The surface this nanobody covers on its target, a protein kinase domain-containing protein from Eurotiomycetidae, combines a helix bearing an exposed phenylalanine with a neighbouring strand whose backbone is open to hydrogen bonding.

Target sequence: MKLFHDNGDPGFTEKGRDLNRFRCELNAYRNLQAFGVCERGFVPRYHGYIDRFETQAPQLNAFTNDRYRPQAILLEYLADAEALNCVNYSPHRFHQEILGMKAIHSALIHHKDIYPKNILIVPGTTERVVWIDFDVAITFPHRESMSGEDLKYCIMRMHLLQALESI

Starting nanobody: QVQLQESGGGLVQAGGSLRLSCAASGSISSAFALGWYRQAPGKLRELVAAILNDGVTNYADSVKGRFTISRDNAKNTVYLQMNSLKAEDTAVYYCNAKFERGGRIYSYWGQGTQVTVSS

This is the structural model for those sequences.
Amino acid sequence: MKLFHDNGDPGFTEKGRDLNRFRCELNAYRNLQAFGVCERGFVPRYHGYIDRFETQAPQLNAFTNDRYRPQAILLEYLADAEALNCVNYSPHRFHQEILGMKAIHSALIHHKDIYPKNILIVPGTTERVVWIDFDVAITFPHRESMSGEDLKYCIMRMHLLQALESI
Amino acid sequence: QVQLQESGGGLVQAGGSLRLSCAASGSISSAFALGWYRQAPGKLRELVAAILNDGVTNYADSVKGRFTISRDNAKNTVYLQMNSLKAEDTAVYYCNAKFERGGRIYSYWGQGTQVTVSS
């Protein structure tokens, strides 16, 4: 479960960028689910959301001073996951990262936070490379409004990490 | 609960056309996503086409420009028009409907219909 503070809807920028982190994540996971990307294993499985819930549990103390009750996105638990970094990268893991980004783009989504901490290596019978954290993602109404800039950045980061390993 | 029944599959020559239909036992007007998936022998099931309740569509790259998904809410039916068929389109085609109720996702599948494209 991913929790979101709610201190009122911050709305959109003048250029139309959505500032509501819960809405960005929800819109992204609805498209990921609708277009079958969750089933491919490149993102967590999406189970739904909770719009408002009680904050009386001690684990929720950080939310008790918020203007409104918290919201949640219900996601697959990724046991023993490790964030991608300079030590655990590989050509195979980067290829899986790129395939995952292409799958996300196929669902009309730009992730927009393509930092390695948002790419998890998930152990298991078959290893997975999983994109997480869509709270600043842009979900497009149609493909003609998209670009490939996130993919280019991922490829460039792969080359930089490979160069660092060789030193 | 919704039951889905595909029809319209069969044997067709390469370059030919087929239209698949998926009849639902209940209303599909509230489904947030309707889709067609396919599975060839020895492969994983893959998305072919999806249509959202607001009319947004998406297609697998391999079928873009050749296949068209549509819906008829009055008939509770989803269609897949398949043109310019190729041997690699040979697969079992499945209809899928996804609903969101009370913040939870519900997904329903049909039994599948075979499409075979001969050269």

Numbering runs sequentially along each chain, without an antibody scheme. Initially, binder L47, A50, L52 and N58 surround target F35, CDR1 rests against target Q33 and A34, and CDR3 pairs with the target strand at H47 and Y49. Every structure and every effect on binding described here is computed, and none is measured. Each variant is built from the reference, the best design so far, and compared with it.

## Variant 1

F32L shrinks a CDR1 side chain lying against target Q33 and A34. R104K replaces a CDR3 arginine that touches target L74 and hydrogen-bonds to the backbone of target Y49. By the model, this variant is far less likely to bind. No reliable complex emerges, so contacts cannot show which change is responsible.

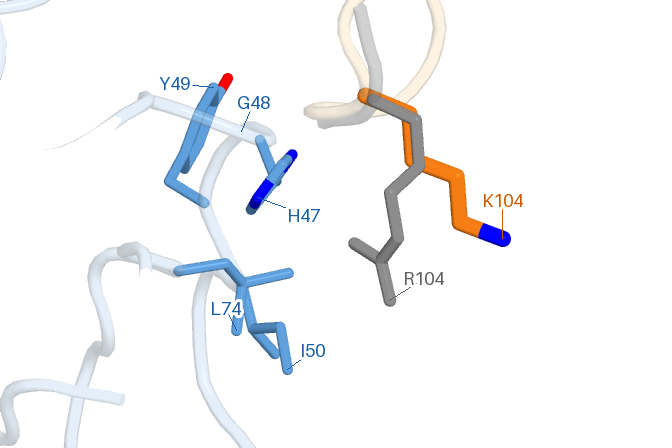
R104K, with the old side chain in gray, the new one in orange, and target H47 to I50 and L74 in blue. Each close-up shows one of several predicted models, with close polar atoms joined by dashes; the text counts only contacts that most of the models share.

## Variant 2

L52K, N53D and N58M all lie in CDR2. Binder L52 and N58 touch target F35, and N58 also hydrogen-bonds to target R143 and the S106 backbone; binder N53 has no stable partner. The modelled interface improves, and all three changes enter the reference.

K52 keeps the contact with target F35, adds A34 and hydrogen-bonds to N31. Binder M58 lies against target F35 and S106, while binder D53 stays free. Lysine may suit this spot because its hydrocarbon stem covers the ring while its amine reaches a polar partner.

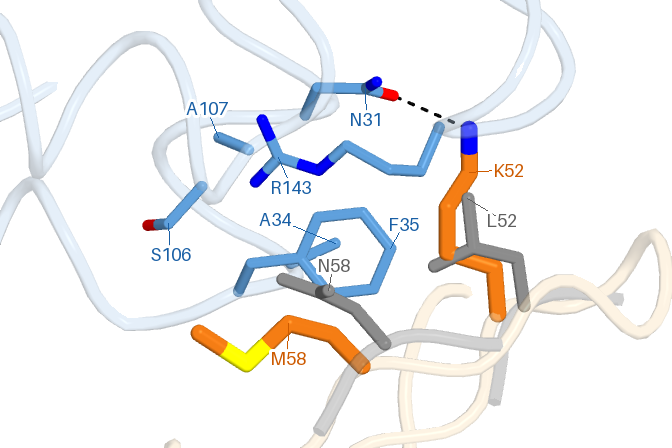
L52K and N58M beside target N31, A34, F35, S106 and R143.

## Variant 3

F32L, at the contact with target Q33 and A34, is now paired with I105T. In CDR3, I105 touches target Q33, Y46 and H47, and pairs backbone to backbone with H47. The variant comes out ahead in the prediction and becomes the reference.

L32 touches only target Q33. Binder T105 retains the pairing and adds hydrogen bonds to the backbone of target Y46 and H47. Threonine, branched like isoleucine but carrying a hydroxyl, plausibly fits a polar strand edge better. Leucine's acceptance here also casts suspicion on R104K in variant 1.

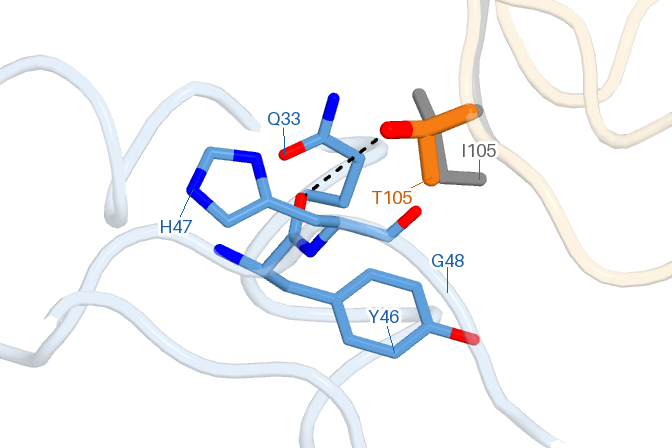
I105T beside target Q33, Y46, H47 and G48.

## Variant 4

E100M replaces a CDR3 glutamate that forms a salt bridge with target R30, hydrogen-bonds to Y46 and touches Y46 and Y49. R104E reverses the charge beside target Y49 and L74. Together they are predicted to weaken binding.

M100 keeps only the packing against the tyrosines, E104 merely grazes the strand, and binder T105 loses a hydrogen bond to target H47. Gains elsewhere, including a salt bridge from binder D53 to target R30, apparently fail to compensate.

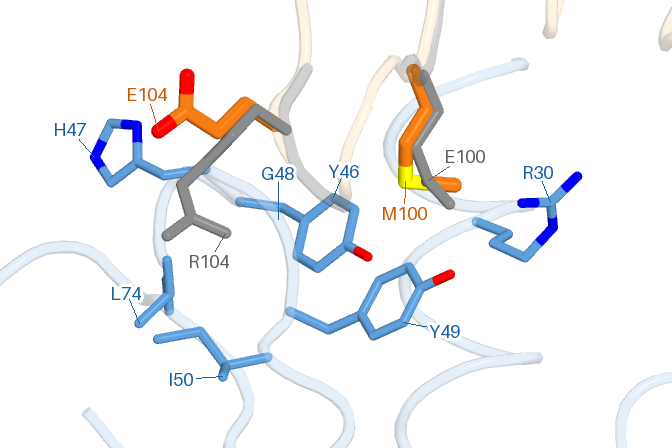
E100M and R104E near target R30, Y46, Y49 and L74.

## Variant 5

This variant combines M58F, K98I and T105D. M58 touches target F35, S106 and R143 in the reference; CDR3's K98 touches target Q33 and forms a salt bridge with E39; binder T105 bonds to the strand. The modelled interface deteriorates sharply, leaving no dependable pose. Possibly this is because isoleucine cannot make the salt bridge and aspartate cannot donate threonine's hydrogen bond.

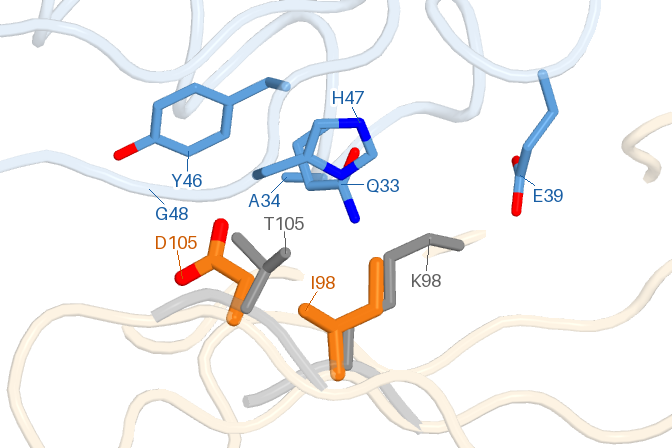
K98I and T105D, laid onto the reference pose, near target Q33, E39, Y46 and H47.

## Variant 6

A33Y, A50M and T105Q enlarge residues that touch target A34, F35 and the Y46–H47 stretch, respectively. The combination is predicted to be strongly deleterious. The model cannot place the nanobody with confidence; crowding where small side chains sat close to the target is one plausible cause.

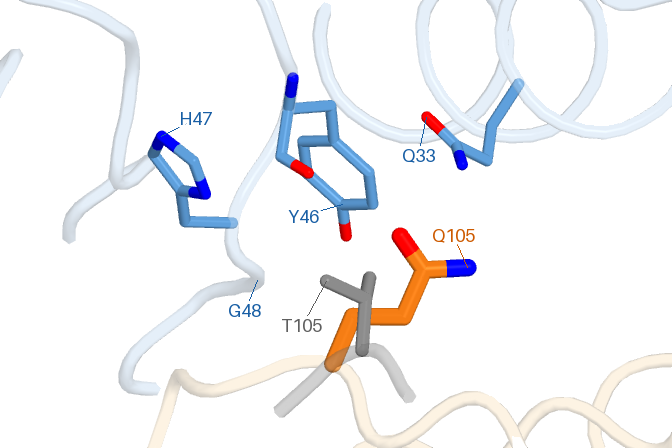
T105Q with target Q33, Y46, H47 and G48.

## Variant 7

L32F restores phenylalanine beside target Q33, E100T shortens the partner of target R30 and Y46, and G103D adds a side chain where CDR3 pairs with the backbone of target Y49. This variant falls far behind in the prediction.

F32 regains target A34 and binder D103 keeps the backbone pairing, but T100 has no lasting contact. Binder R104 and T105 each lose a hydrogen bond to the strand, although T105 gains one to target Q33. Losing the glutamate's reach and charge probably contributes.

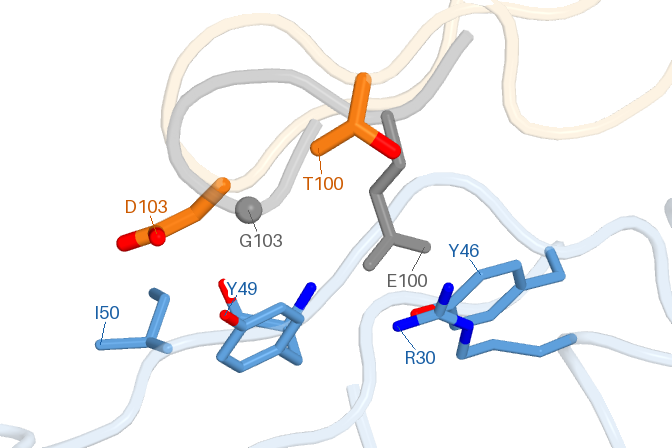
E100T and G103D near target R30, Y46, Y49 and I50.

## Variant 8

L32M and K98L alter two residues touching target Q33, the lysine also pairing with target E39, while G103N alters the backbone partner of target Y49. Binding is predicted to weaken greatly. Without a trustworthy pose the cause is uncertain, though a hydrophobic residue again replaces the charged K98.

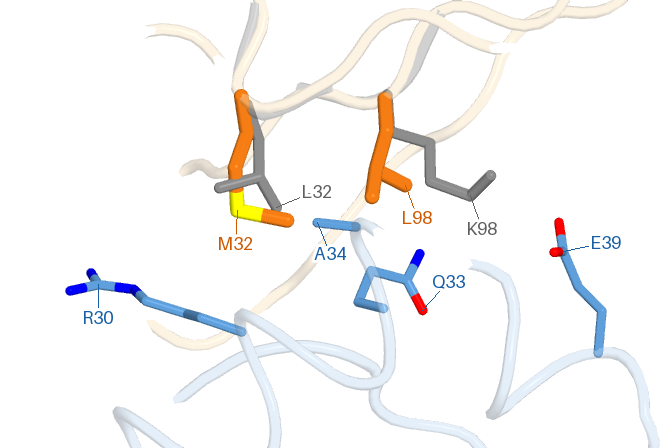
L32M and K98L, laid onto the reference pose, near target R30, Q33, A34 and E39.

## Variant 9

K98V and G103H revisit the lysine facing target Q33 and E39 and the glycine facing target Y49. The model finds binding much less likely and settles on no clear arrangement. Valine lacks lysine's length and charge, but histidine's bulk could also disturb the loop.

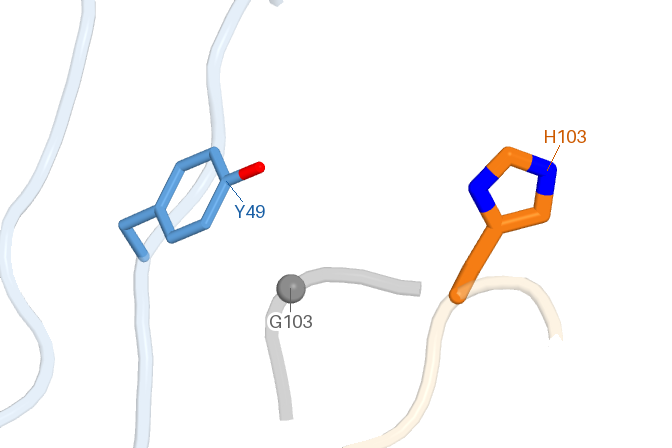
G103H, laid onto the reference pose, beside target Y49.

## Variant 10

M58N and T105I restore starting residues at the contacts with target F35 and the strand, and R104N shortens the side chain reaching target Y49 and L74. The result comes out far behind in the prediction.

N58 touches target F35 and hydrogen-bonds to the S106 backbone. Binder N104 only brushes target H47, binder I105 keeps the backbone pairing without the hydroxyl's bonds, and framework Y37 trades a hydrogen bond to target E39 for contact with G36. A thinner set of bonds along the strand may explain the decline.

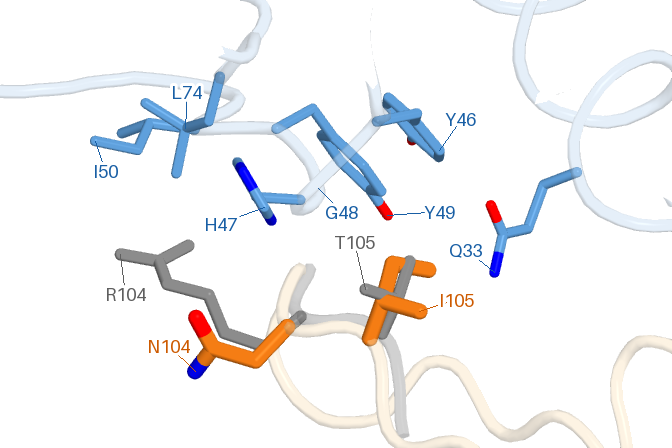
R104N and T105I with target Q33, Y46 to I50 and L74.

## Variant 11

Y59R changes a CDR2 residue with no stable target contact, and G103D again replaces the glycine paired with target Y49. The pair is predicted to be neutral, so the reference stands.

R59 stays free, D103 only skims the strand, and binder R104 and Y37 lose their hydrogen bonds to the target. New contacts may offset this: binder L32 and D53 engage target R30, and binder V56 meets target P141. Aspartate is thus tolerable at 103 here, which points toward the other changes in variant 7.

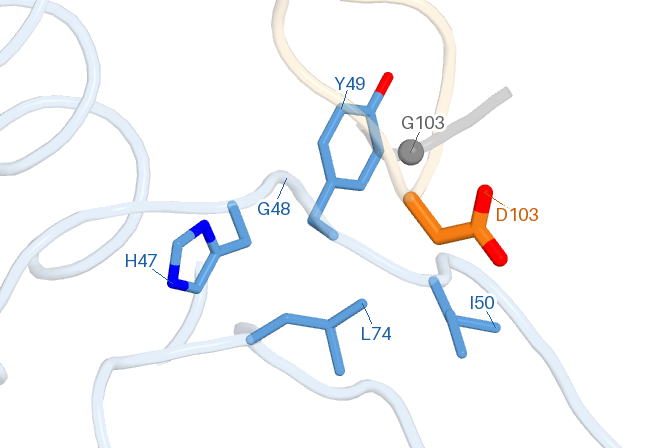
G103D near target H47 to I50 and L74, with the old binder laid onto the new pose.

## Variant 12

T57Y, M58V and T105L change a residue whose backbone bonds to target R143, its neighbour on target F35, and the threonine on the strand. The modelled interface deteriorates severely, and no convincing complex remains. Leucine has no hydroxyl to offer the strand, but its effect cannot be separated from the CDR2 changes.

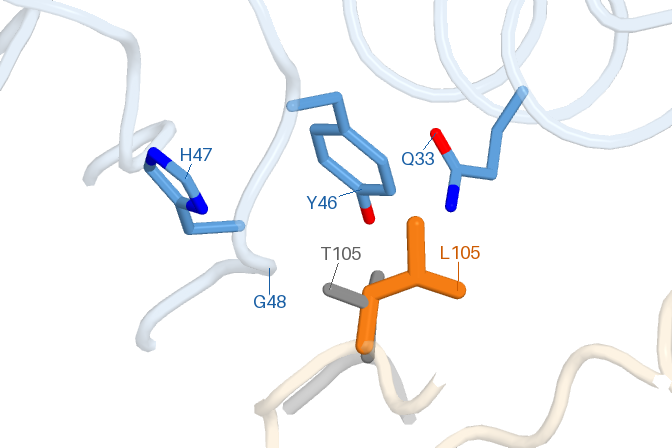
T105L, laid onto the reference pose, beside target Q33, Y46, H47 and G48.

## Variant 13

E100L, G103L and R104Y replace the CDR3 residues that engage target R30, Y46, Y49 and L74. They are predicted to be highly deleterious. The pose is unresolved, perhaps because more hydrophobic side chains cannot stand in for the loop's charged and polar contacts.

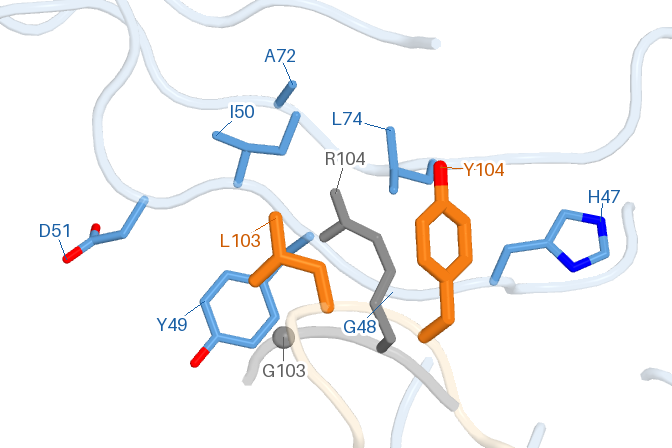
G103L and R104Y, laid onto the reference pose, near target H47 to D51, A72 and L74.

## Variant 14

K52I replaces the lysine touching target N31, A34 and F35, and R104W the arginine at target Y49 and L74. Binding becomes far less likely, by the model, which offers no reliable placement. Either the missing amine or the bulky, rigid indole could be responsible.

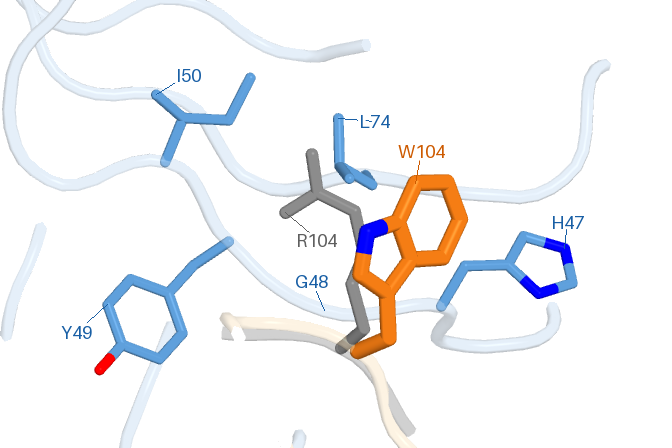
R104W, laid onto the reference pose, near target H47 to I50 and L74.

## Variant 15

T57S trims the residue whose backbone bonds to target R143, and Y59T shrinks one without a stable partner. Predicted binding is essentially unchanged, and the reference is kept.

S57 just grazes target F35, and binder T59 remains free. Binder K52 gains packing against target N31 while binder M58 loses target S106. The side chains at 57 and 59 seem to contribute little.

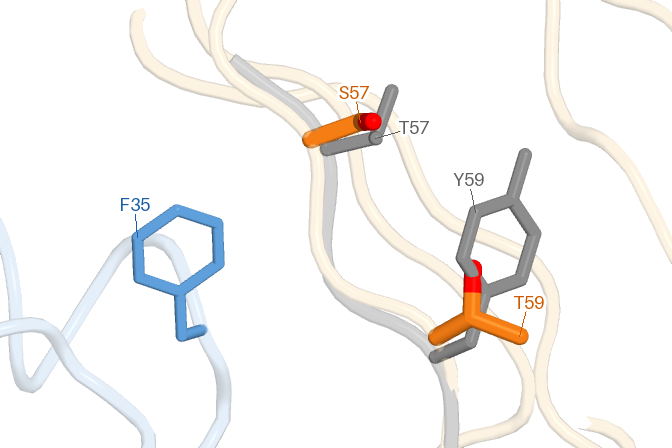
T57S and Y59T with target F35.

## The resulting design

The best design is variant 3, which carries F32L, L52K, N53D, N58M and I105T. It comes out far ahead of the starting nanobody in the prediction, with a confidently modelled interface.

Final sequence: QVQLQESGGGLVQAGGSLRLSCAASGSISSALALGWYRQAPGKLRELVAAIKDDGVTMYADSVKGRFTISRDNAKNTVYLQMNSLKAEDTAVYYCNAKFERGGRTYSYWGQGTQVTVSS

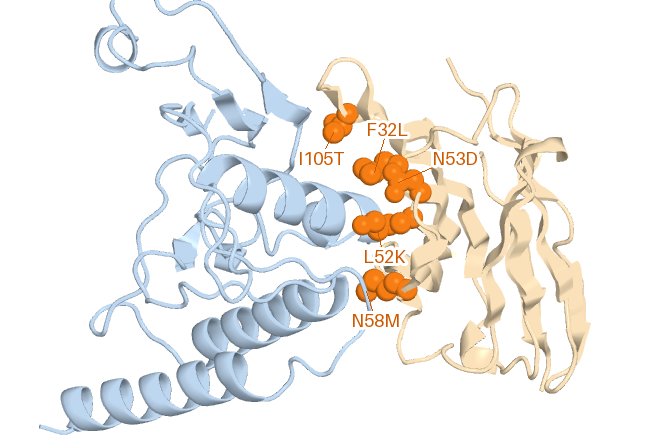
The whole final complex, with the target pale blue, the binder pale orange and side chains that differ from the start as orange spheres.

Because every variant combines changes, preferences at single positions are inferences. Around target F35, the predictions favor a nonpolar cradle of binder L47, A50 and M58, completed by K52, whose polar tip reaches target N31. Binder L32 and the small A33 cover target Q33 and A34.

Along the target strand, they favor backbone pairing through binder 103 and 105, a small hydroxyl-bearing side chain at 105 and arginine at 104. They also favor complementary charges: binder E100 against target R30, and binder K98 against target E39.

Binder position 59 tolerates varied side chains. The changes to avoid, going by the predictions, are those that remove the charge at 98 or 100, replace R104 or T105, or add bulk at 33 and 50 together.